Matching a greasy strand edge ringed by arginines: a minibinder against a DUF3019 domain protein

The target is a DUF3019 domain-containing protein from Pseudoalteromonas xiamenensis, and the site on it poses a mixed chemical problem. Strands offer backbone groups that want hydrogen-bonding partners, and between them sit greasy side chains that want to be covered. Close by are several arginines and a glutamate, which reward opposite charge and punish like charge. A binder has to satisfy all of this with one small surface. Everything here, structures and outcomes alike, is computed from predicted complexes; nothing has been measured.

Target sequence: MSFKWIPTKIWVLSLFILPQAKADNTSLSVSDPLFEVQPNICVALREGRPCYTEVTFQWQSPEASSYCIRNTETEQLIGCWENQLKTLIWFEFNETETQSYELINQQSGHTVATAEIQVQWVYTNRQKKRRWRLF

Starting binder, 88 residues: NEELRRIILKNPGQVVAFDVEPDEEYDEKGKLIKSYERQIFRVSLDENGKVHVIQKERDKGTNTISYTEYIMSLEEFEKMLEELQKQQ

Predicted complex (target, then binder):
């Protein structure tokens, strides 16, 4: 018994995606990651006091990487992660001066990106210590 | 007030943070009658010239944290700052 016809058309099978890898000559090198902190400007409403805020650091890499975030001058370690594509972390910021942070490759020890939180002051002669109340 | 506004205008598209310090009120006998937790503000100027304000505060009476977002004109933002200044 013959059966049905099998439609043999088509073929477009996609197949072929080639993986292209291509590269140019050693294009296996790592691209620069995205690294940022938000907010990145903190305003103290009175000269001389620390500016307090809560920030989010975020980094994203095109390939799995092992990084740490560190304050550039104090060397305070914010966090380290291994074999991640991205991360997002909350951090309490309470500083009187602008702070700089670096994203460090754990294996090489090299800085791969930097970010900054600026501290600025509102300078006023008559400002008293008062609570701001929006309600 | 005007200085904070200028900082925000100088940094369009960036989030500017500031905070209002905690405070306490006492009666004439030294008894604490009210306390205010720190408020944290995040402010940015968008590409349409609107000001985005996020206010975080803790309400001690309910022990809850609230976030409030406002989107306002620059003129409305200036009025908000003026009202805050009148309480000082």
């Amino acid at each position: 018994m013959s059966f049905k016809w099998i439609p043999t058309k088509i073929w477009v099978l996609s197949l072929f995606i080639l993986p292209q890898a291509k590269a140019d000559n050693t294009s296996l090198s790592v691209s620069d990651p995205l690294f940022e902190v938000q907010p990145n400007i903190c305003v103290a409403l009175r000269e001389g006091r620390p500016c307090y805020t809560e920030v989010t650091f975020q980094w994203q890499s095109p390939e799995a990487s092992s990084y740490c975030i560190r304050n550039t001058e104090t060397e305070q370690l914010i966090g380290c992660w291994e074999n991640q594509l991205k991360t997002l972390i909350w951090f309490e910021f309470n500083e009187t001066e602008t702070q700089s942070y670096e994203l460090i490759n754990q294996q090489s020890g090299h800085t791969v990106a930097t970010a900054e939180i600026q501290v600025q002051w509102v300078y006023t002669n008559r400002q008293k210590k008062r609570r701001w109340r929006l309600f | 007030n005007e200085e904070l506004r200028r900082i925000i205008l100088k940094n369009p598209g960036q989030v500017v943070a500031f905070d209002v310090e905690p405070d306490e009120e006492y009666d004439e006998k030294g008894k604490l009658i009210k306390s205010y937790e720190r408020q944290i503000f995040r402010v940015s100027l968008d590409e349409n010239g609107k000001v985005h304000v996020i206010q975080k505060e803790r309400d001690k009476g309910t022990n809850t944290i609230s976030y409030t977002e406002y989107i306002m004109s620059l003129e409305e933002f200036e009025k908000m700052l003026e009202e805050l200044q009148k309480q000082q």

In the starting model, the binder's first strand carries much of the interface. A17 pairs backbone to backbone with target I41 and V43, V16 covers I41, and F18 covers V43 and L45. Beside them, D19 and E21 form salt bridges with target R49, and E21 also reaches R46. V15 touches P39. On strand 4, I40 rests against Y52 and E54, while R42 bonds to the backbone of E54. In the first helix, L4 touches V43 and I7 touches V43 and Q120. One blemish is binder R38, which sits near target R49 with the same charge.

The first variant is Q85Y, in the second helix. If Q85Y is made, the binder is predicted to bind the target about equally well, so the starting design remains the running best. Q85 has no lasting contact with the target, whereas Y85 rests against T124. The added aromatic contact is probably too peripheral to matter much.

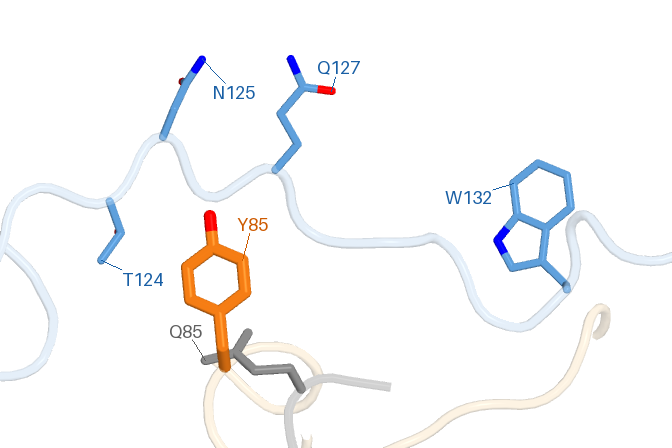
Q85Y with the old side chain in gray, the new one in orange and target residues T124, N125, Q127 and W132 in blue. In every panel, a dashed line is a polar contact in that particular model; a bond that most other predictions lack is treated as absent in the text.

Next comes V15F, in the loop leading into strand 1. In terms of binding the target, V15F presumably makes the binder far inferior to the running best, which stays unchanged. V15 sits against target P39, but F15 keeps only a marginal contact there. The binder also shifts, and E3 and L4 lose their contacts with V122 and V43. The larger ring is probably too bulky for this spot.

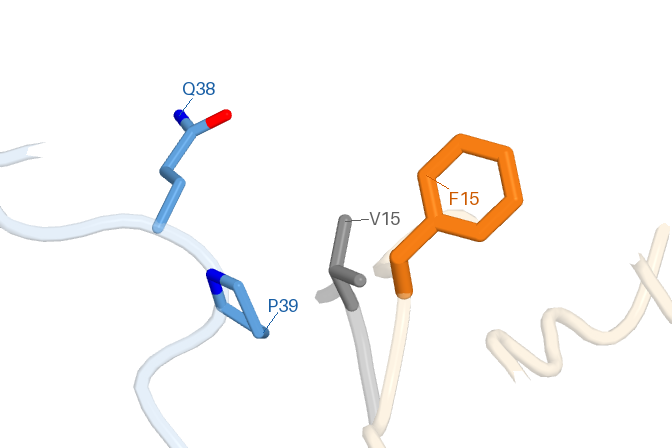
V15F beside target residues Q38 and P39.

F41W changes one aromatic residue for a larger one on strand 4. The F41W variant's predicted affinity for the target decreases, and the mutation is dropped. Neither F41 nor W41 has a lasting target contact, so the effect must be indirect. The binder moves, losing the contacts of E3 with V122, L4 with V43 and V15 with P39. The extra bulk may disturb the binder itself, though the contacts cannot show that.

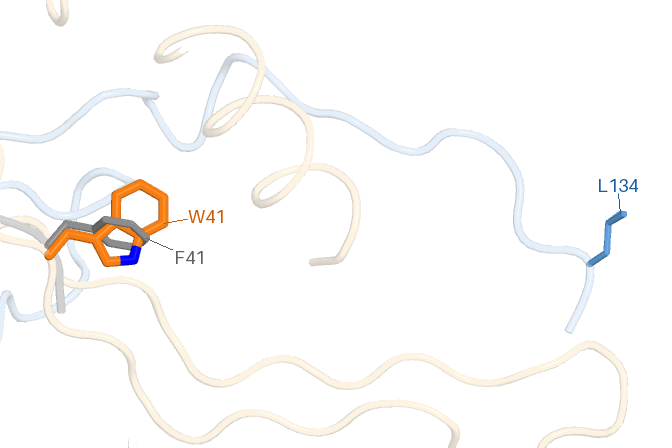
F41W with the nearby target residue L134.

E25Y, on strand 2, replaces an acid with an aromatic residue. The modelled effect of E25Y on binding, judged against the running best, is roughly neutral, and the starting design is kept. Neither side chain holds a lasting target contact, and the binder shifts without any notable contact won or lost. Position 25 appears tolerant, at least of this change.

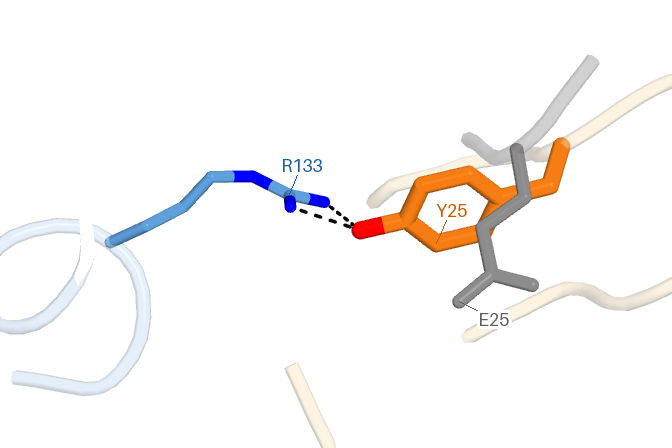
E25Y with the nearby target residue R133.

V20A trims a valine at the end of strand 1. Predicted affinity for the V20A variant goes down by a large margin, and V20 stays. V20 has no lasting target contact in the starting model, and A20 only grazes L45. E21 loses its salt bridge with R46, although R38 also moves away from R49, which should help. The smaller side chain may support the strand less well, but the contacts alone do not settle it.

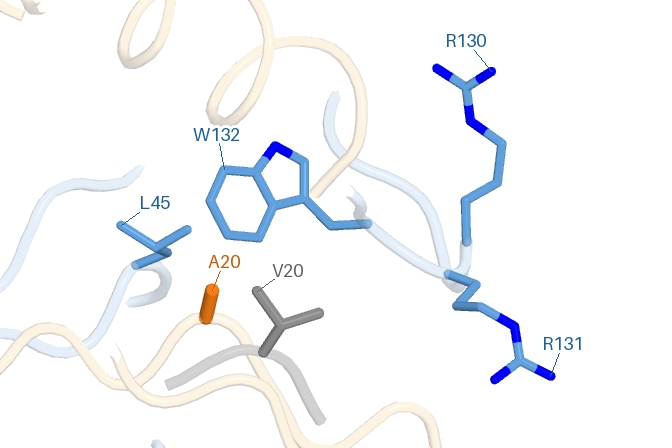
V20A with target residues L45, R130, R131 and W132.

F18L keeps a greasy side chain in the middle of strand 1 but removes the ring. For the F18L variant, predicted affinity for the target relative to the running best falls, so F18 is retained. F18 covers V43 and L45; L18 keeps V43, swaps L45 for W132, and sees E21 lose R46. New contacts from A17, D19 and V20 do not make up the difference. The likely reason is that leucine is a poorer substitute for the broad aromatic surface.

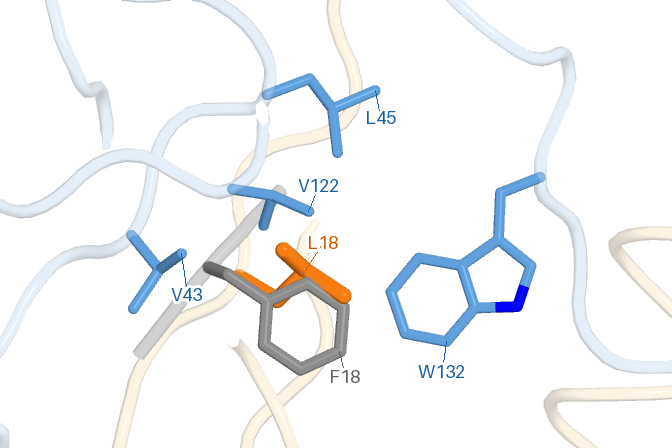
F18L with target residues V43, L45, V122 and W132.

F41P returns to strand 4, this time with proline. If F41P is made, the binder is predicted to bind the target far worse, and the running best does not change. F41 makes no lasting target contact, and with P41 the model no longer places the binder reliably, so its contacts cannot be interpreted. Proline lacks the backbone hydrogen that strand pairing uses, which probably disrupts the binder's own sheet.

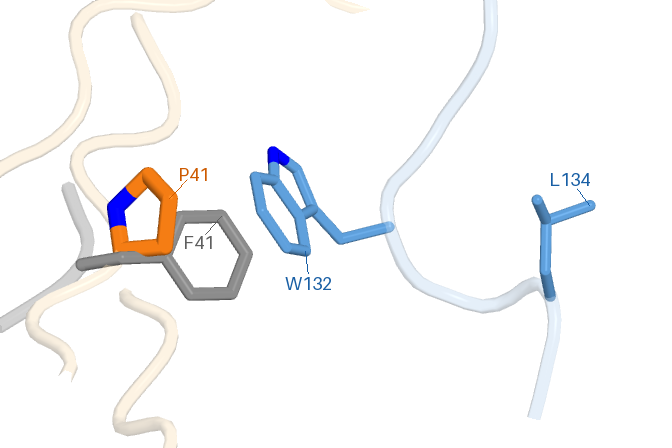
F41P with target residues W132 and L134.

I40R puts a positive charge on strand 4, facing the target. In terms of binding the target, I40R presumably makes the binder far inferior to the running best, and I40 is kept. I40 rests against Y52 and E54. R40 exchanges that for salt bridges with E54 and E92, and the binder shifts. The new charge pairs look attractive, yet they apparently do not repay the loss of a greasy contact.

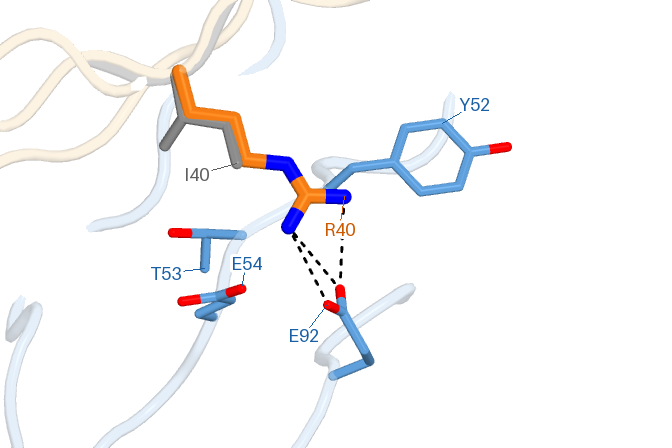
I40R with target residues Y52, T53, E54 and E92.

V20D revisits the end of strand 1 with an acid. The V20D variant's predicted affinity for the target decreases sharply, and V20 stays once more. Where V20 has no lasting contact, D20 pairs backbone to backbone with Y52 and touches it. L4 also gains V122 and W132, while E21 loses R46. More contacts do not mean a better prediction here; a charged side chain may simply suit this strand position badly.

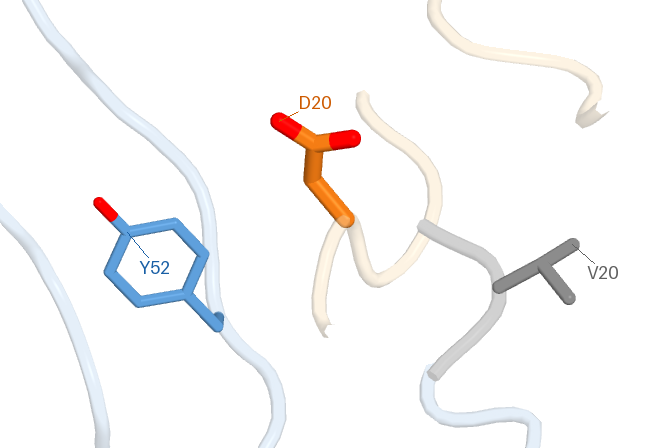
V20D with target residue Y52, the old binder laid onto the new pose.

L4I makes a subtle change at the start of helix 1, from one greasy side chain to its branched isomer. The predicted effect of L4I on binding, judged against the running best, is an improvement, and L4I is carried forward. L4 touches V43, whereas I4 touches V122. The binder shifts: D19 now pairs with the backbone of V43, V20 reaches L45 and Q85 reaches Y123. F18 loses L45 and E21 loses R46, but R38 also moves away from R49. The altered shape of the side chain probably favors this new placement.

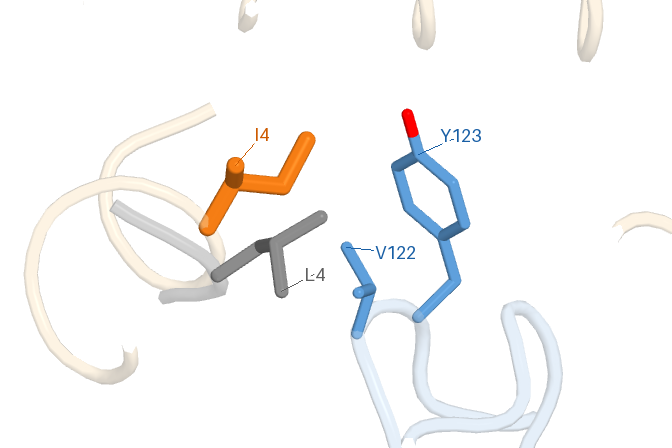
L4I with target residues V122 and Y123, the old binder laid onto the new pose.

V43A, on strand 4, is built on the design carrying L4I. Predicted affinity for the V43A variant goes up, and the running best now holds both mutations. Neither V43 nor A43 has a lasting target contact. Elsewhere, N1 comes to rest on W121, E2 pairs with W121 backbone to backbone, and E3 touches Y123, while E3 leaves V122, D19 loses its pairing with V43 and V20 leaves L45. The smaller side chain may let the binder settle differently, but how it does so is not visible in the contacts.

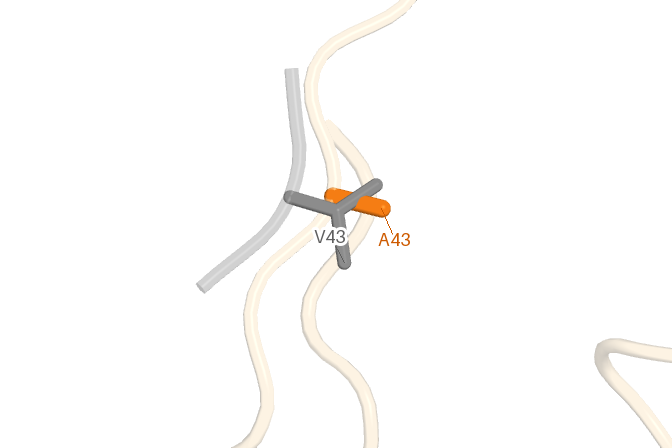
V43A, with no target residue close enough to be drawn.

V15L tests a milder enlargement in the loop before strand 1. For the V15L variant, predicted affinity for the target relative to the running best falls, and V15 stays. Both V15 and L15 rest against P39, so the local contact survives. The binder shifts, however, and N1, E2 and E3 lose their contacts with W121 and Y123. As with phenylalanine here, the larger side chain is probably a poor fit.

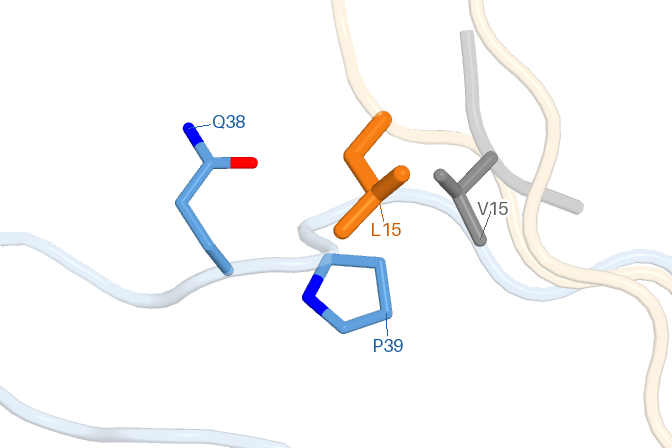
V15L with target residues Q38 and P39.

D19F replaces an acid on strand 1 with an aromatic residue. If D19F is made, the binder is predicted to bind the target worse, so D19 is kept. D19 forms a salt bridge with R49, and its side chain bonds to the backbone of Y52. F19 touches C51 and Y52 and pairs with the backbone of V43, but it cannot offer a negative charge to R49. That lost charge pairing is the likeliest cost, though the contacts of N1 and E2 with W121 also disappear.

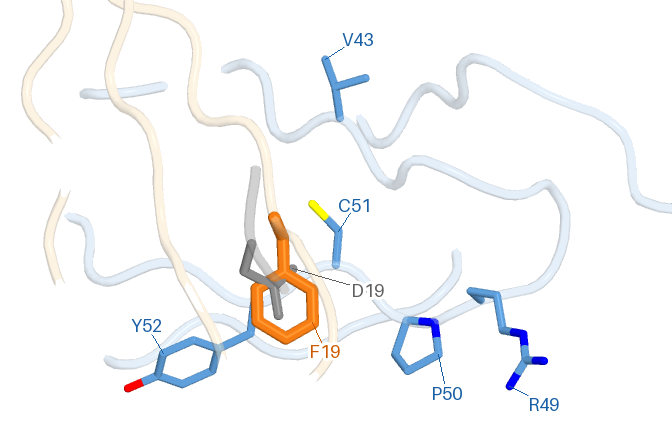
D19F with target residues V43, R49, P50, C51 and Y52.

P22D places an acid in the loop after strand 1. In terms of binding the target, P22D presumably makes the binder far inferior to the running best, which keeps its proline. Neither P22 nor D22 has a lasting target contact. The binder shifts, and N1 and E2 leave W121. Proline is more rigid than aspartate, so the loop may lose some order, but this remains a guess.

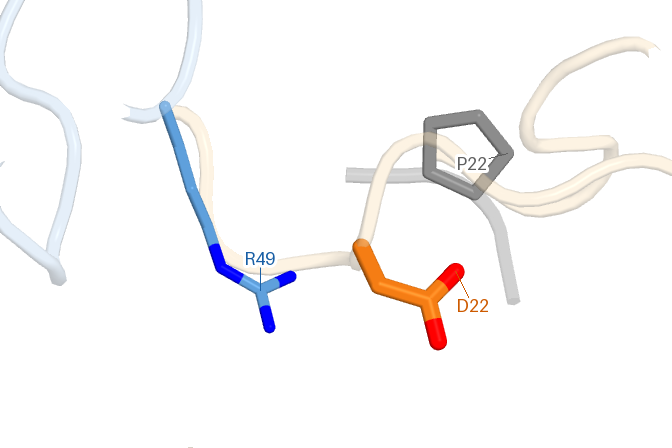
P22D with target residue R49, the old binder laid onto the new pose.

V51L enlarges a greasy side chain on strand 5. The V51L variant's predicted affinity for the target decreases, and V51 remains. Neither side chain has a lasting target contact. Again the binder shifts, with N1 and E2 leaving W121 and E3 leaving Y123, while D19 pairs with V43. The added bulk may be unwelcome within the binder, but the contacts do not explain the result directly.

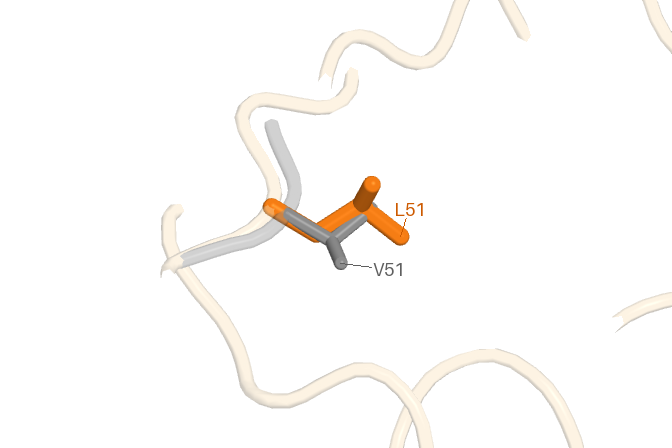
V51L, with no target residue close enough to be drawn and the old binder laid onto the new pose.

V20L enlarges the valine at the end of strand 1. The modelled effect of V20L on binding, judged against the running best, is a large reduction, so V20 holds its place. V20 only brushes L45 and R49, whereas L20 makes a firm contact with L45. That gain comes with the loss of the N1 and E2 contacts with W121. Valine's size and shape seem to suit this position, even though its own target contact is slight.

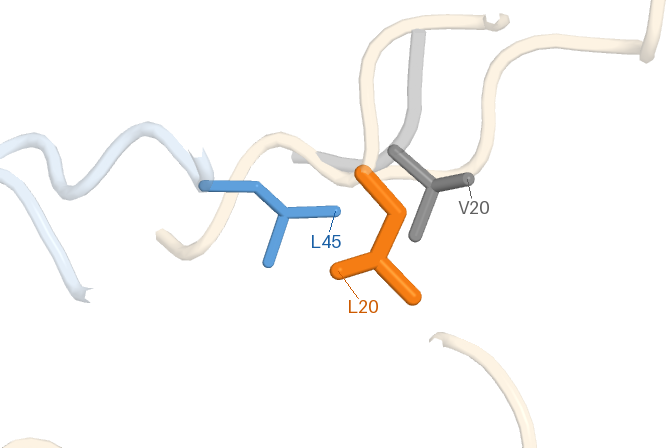
V20L with target residue L45, the old binder laid onto the new pose.

R38K swaps one positive side chain for another in the loop before strand 4. Predicted affinity for the R38K variant goes down, and R38 stays. R38 touches Y52 while sitting close to the like-charged R49. K38 keeps Y52 and no longer crowds R49, and Q88 gains a backbone bond to R46. On paper this looks favorable, and the contacts do not explain the drop.

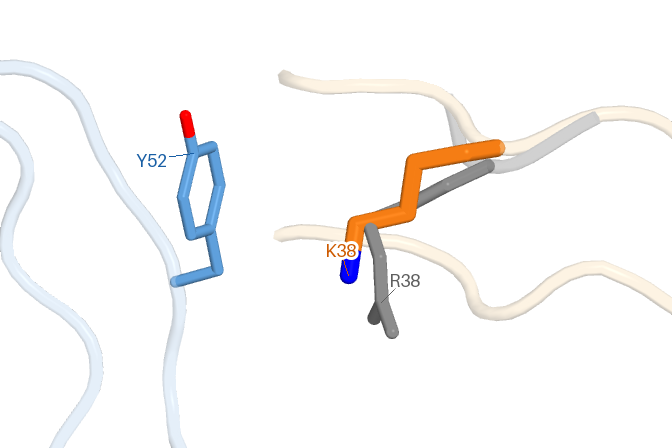
R38K with target residue Y52, the old binder laid onto the new pose.

F18V cuts the central aromatic residue of strand 1 down further. For the F18V variant, predicted affinity for the target relative to the running best falls a long way, and F18 is retained. F18 covers both V43 and L45; V18 reaches only L45, and N1 and E2 also leave W121. The small side chain probably covers too little of the greasy surface.

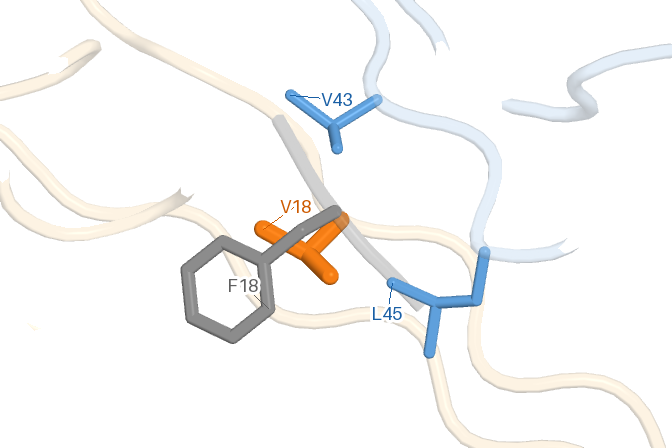
F18V with target residues V43 and L45, the old binder laid onto the new pose.

E21Y removes an acid from the loop after strand 1. If E21Y is made, the binder is predicted to bind the target worse, and the running best keeps E21. E21 forms salt bridges with R46 and R49, while Y21 has no lasting target contact. V16 also leaves V43, F18 leaves L45 and I40 leaves E54. Losing a negative charge between two arginines is the probable main cost.

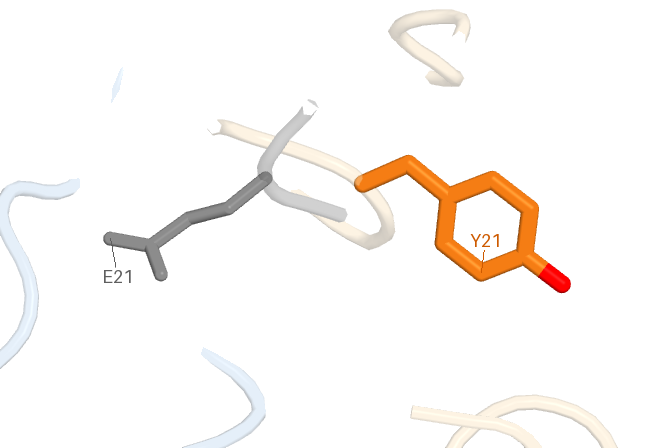
E21Y, with no target residue close enough to be drawn and the old binder laid onto the new pose.

The overall best is therefore the starting design with L4I and V43A, predicted to bind far better than the start.

Final binder: NEEIRRIILKNPGQVVAFDVEPDEEYDEKGKLIKSYERQIFRASLDENGKVHVIQKERDKGTNTISYTEYIMSLEEFEKMLEELQKQQ

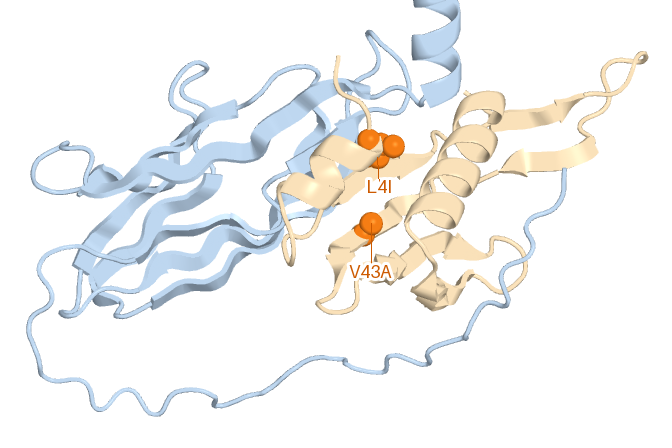
The whole final complex, with the target in pale blue, the binder in pale orange and the side chains that differ from the start as orange spheres.

For this target, the predictions favor a binder whose first strand pairs with I41 and V43 and carries a phenylalanine at position 18 to cover V43 and L45; leucine and valine both fall short there. Acids at 19 and 21 answer R49 and R46, and the one aromatic replacement tried at each is predicted to be worse. I40 is best left greasy against Y52 and E54, since arginine fares badly despite its new salt bridges. At position 4, isoleucine is favored over leucine, next to V122 and Y123. In the final model, the first residues of the binder also line W121 and Y123, an arrangement that several weaker variants lose, though whether that loss causes their decline is unproven.

Positions with little or no target contact matter too. Valine is favored at 15 over leucine and phenylalanine, and at 20 over alanine, leucine and aspartate. F41 tolerates neither tryptophan nor proline, P22 does not tolerate aspartate, V51 does not tolerate leucine, and alanine is preferred to valine at 43. Positions 25 and 85 accept tyrosine with little change. The predictions advise against extra bulk at 15, 20 and 51, against trading greasy contacts for charge at 40, and against judging a mutation by its new contacts alone.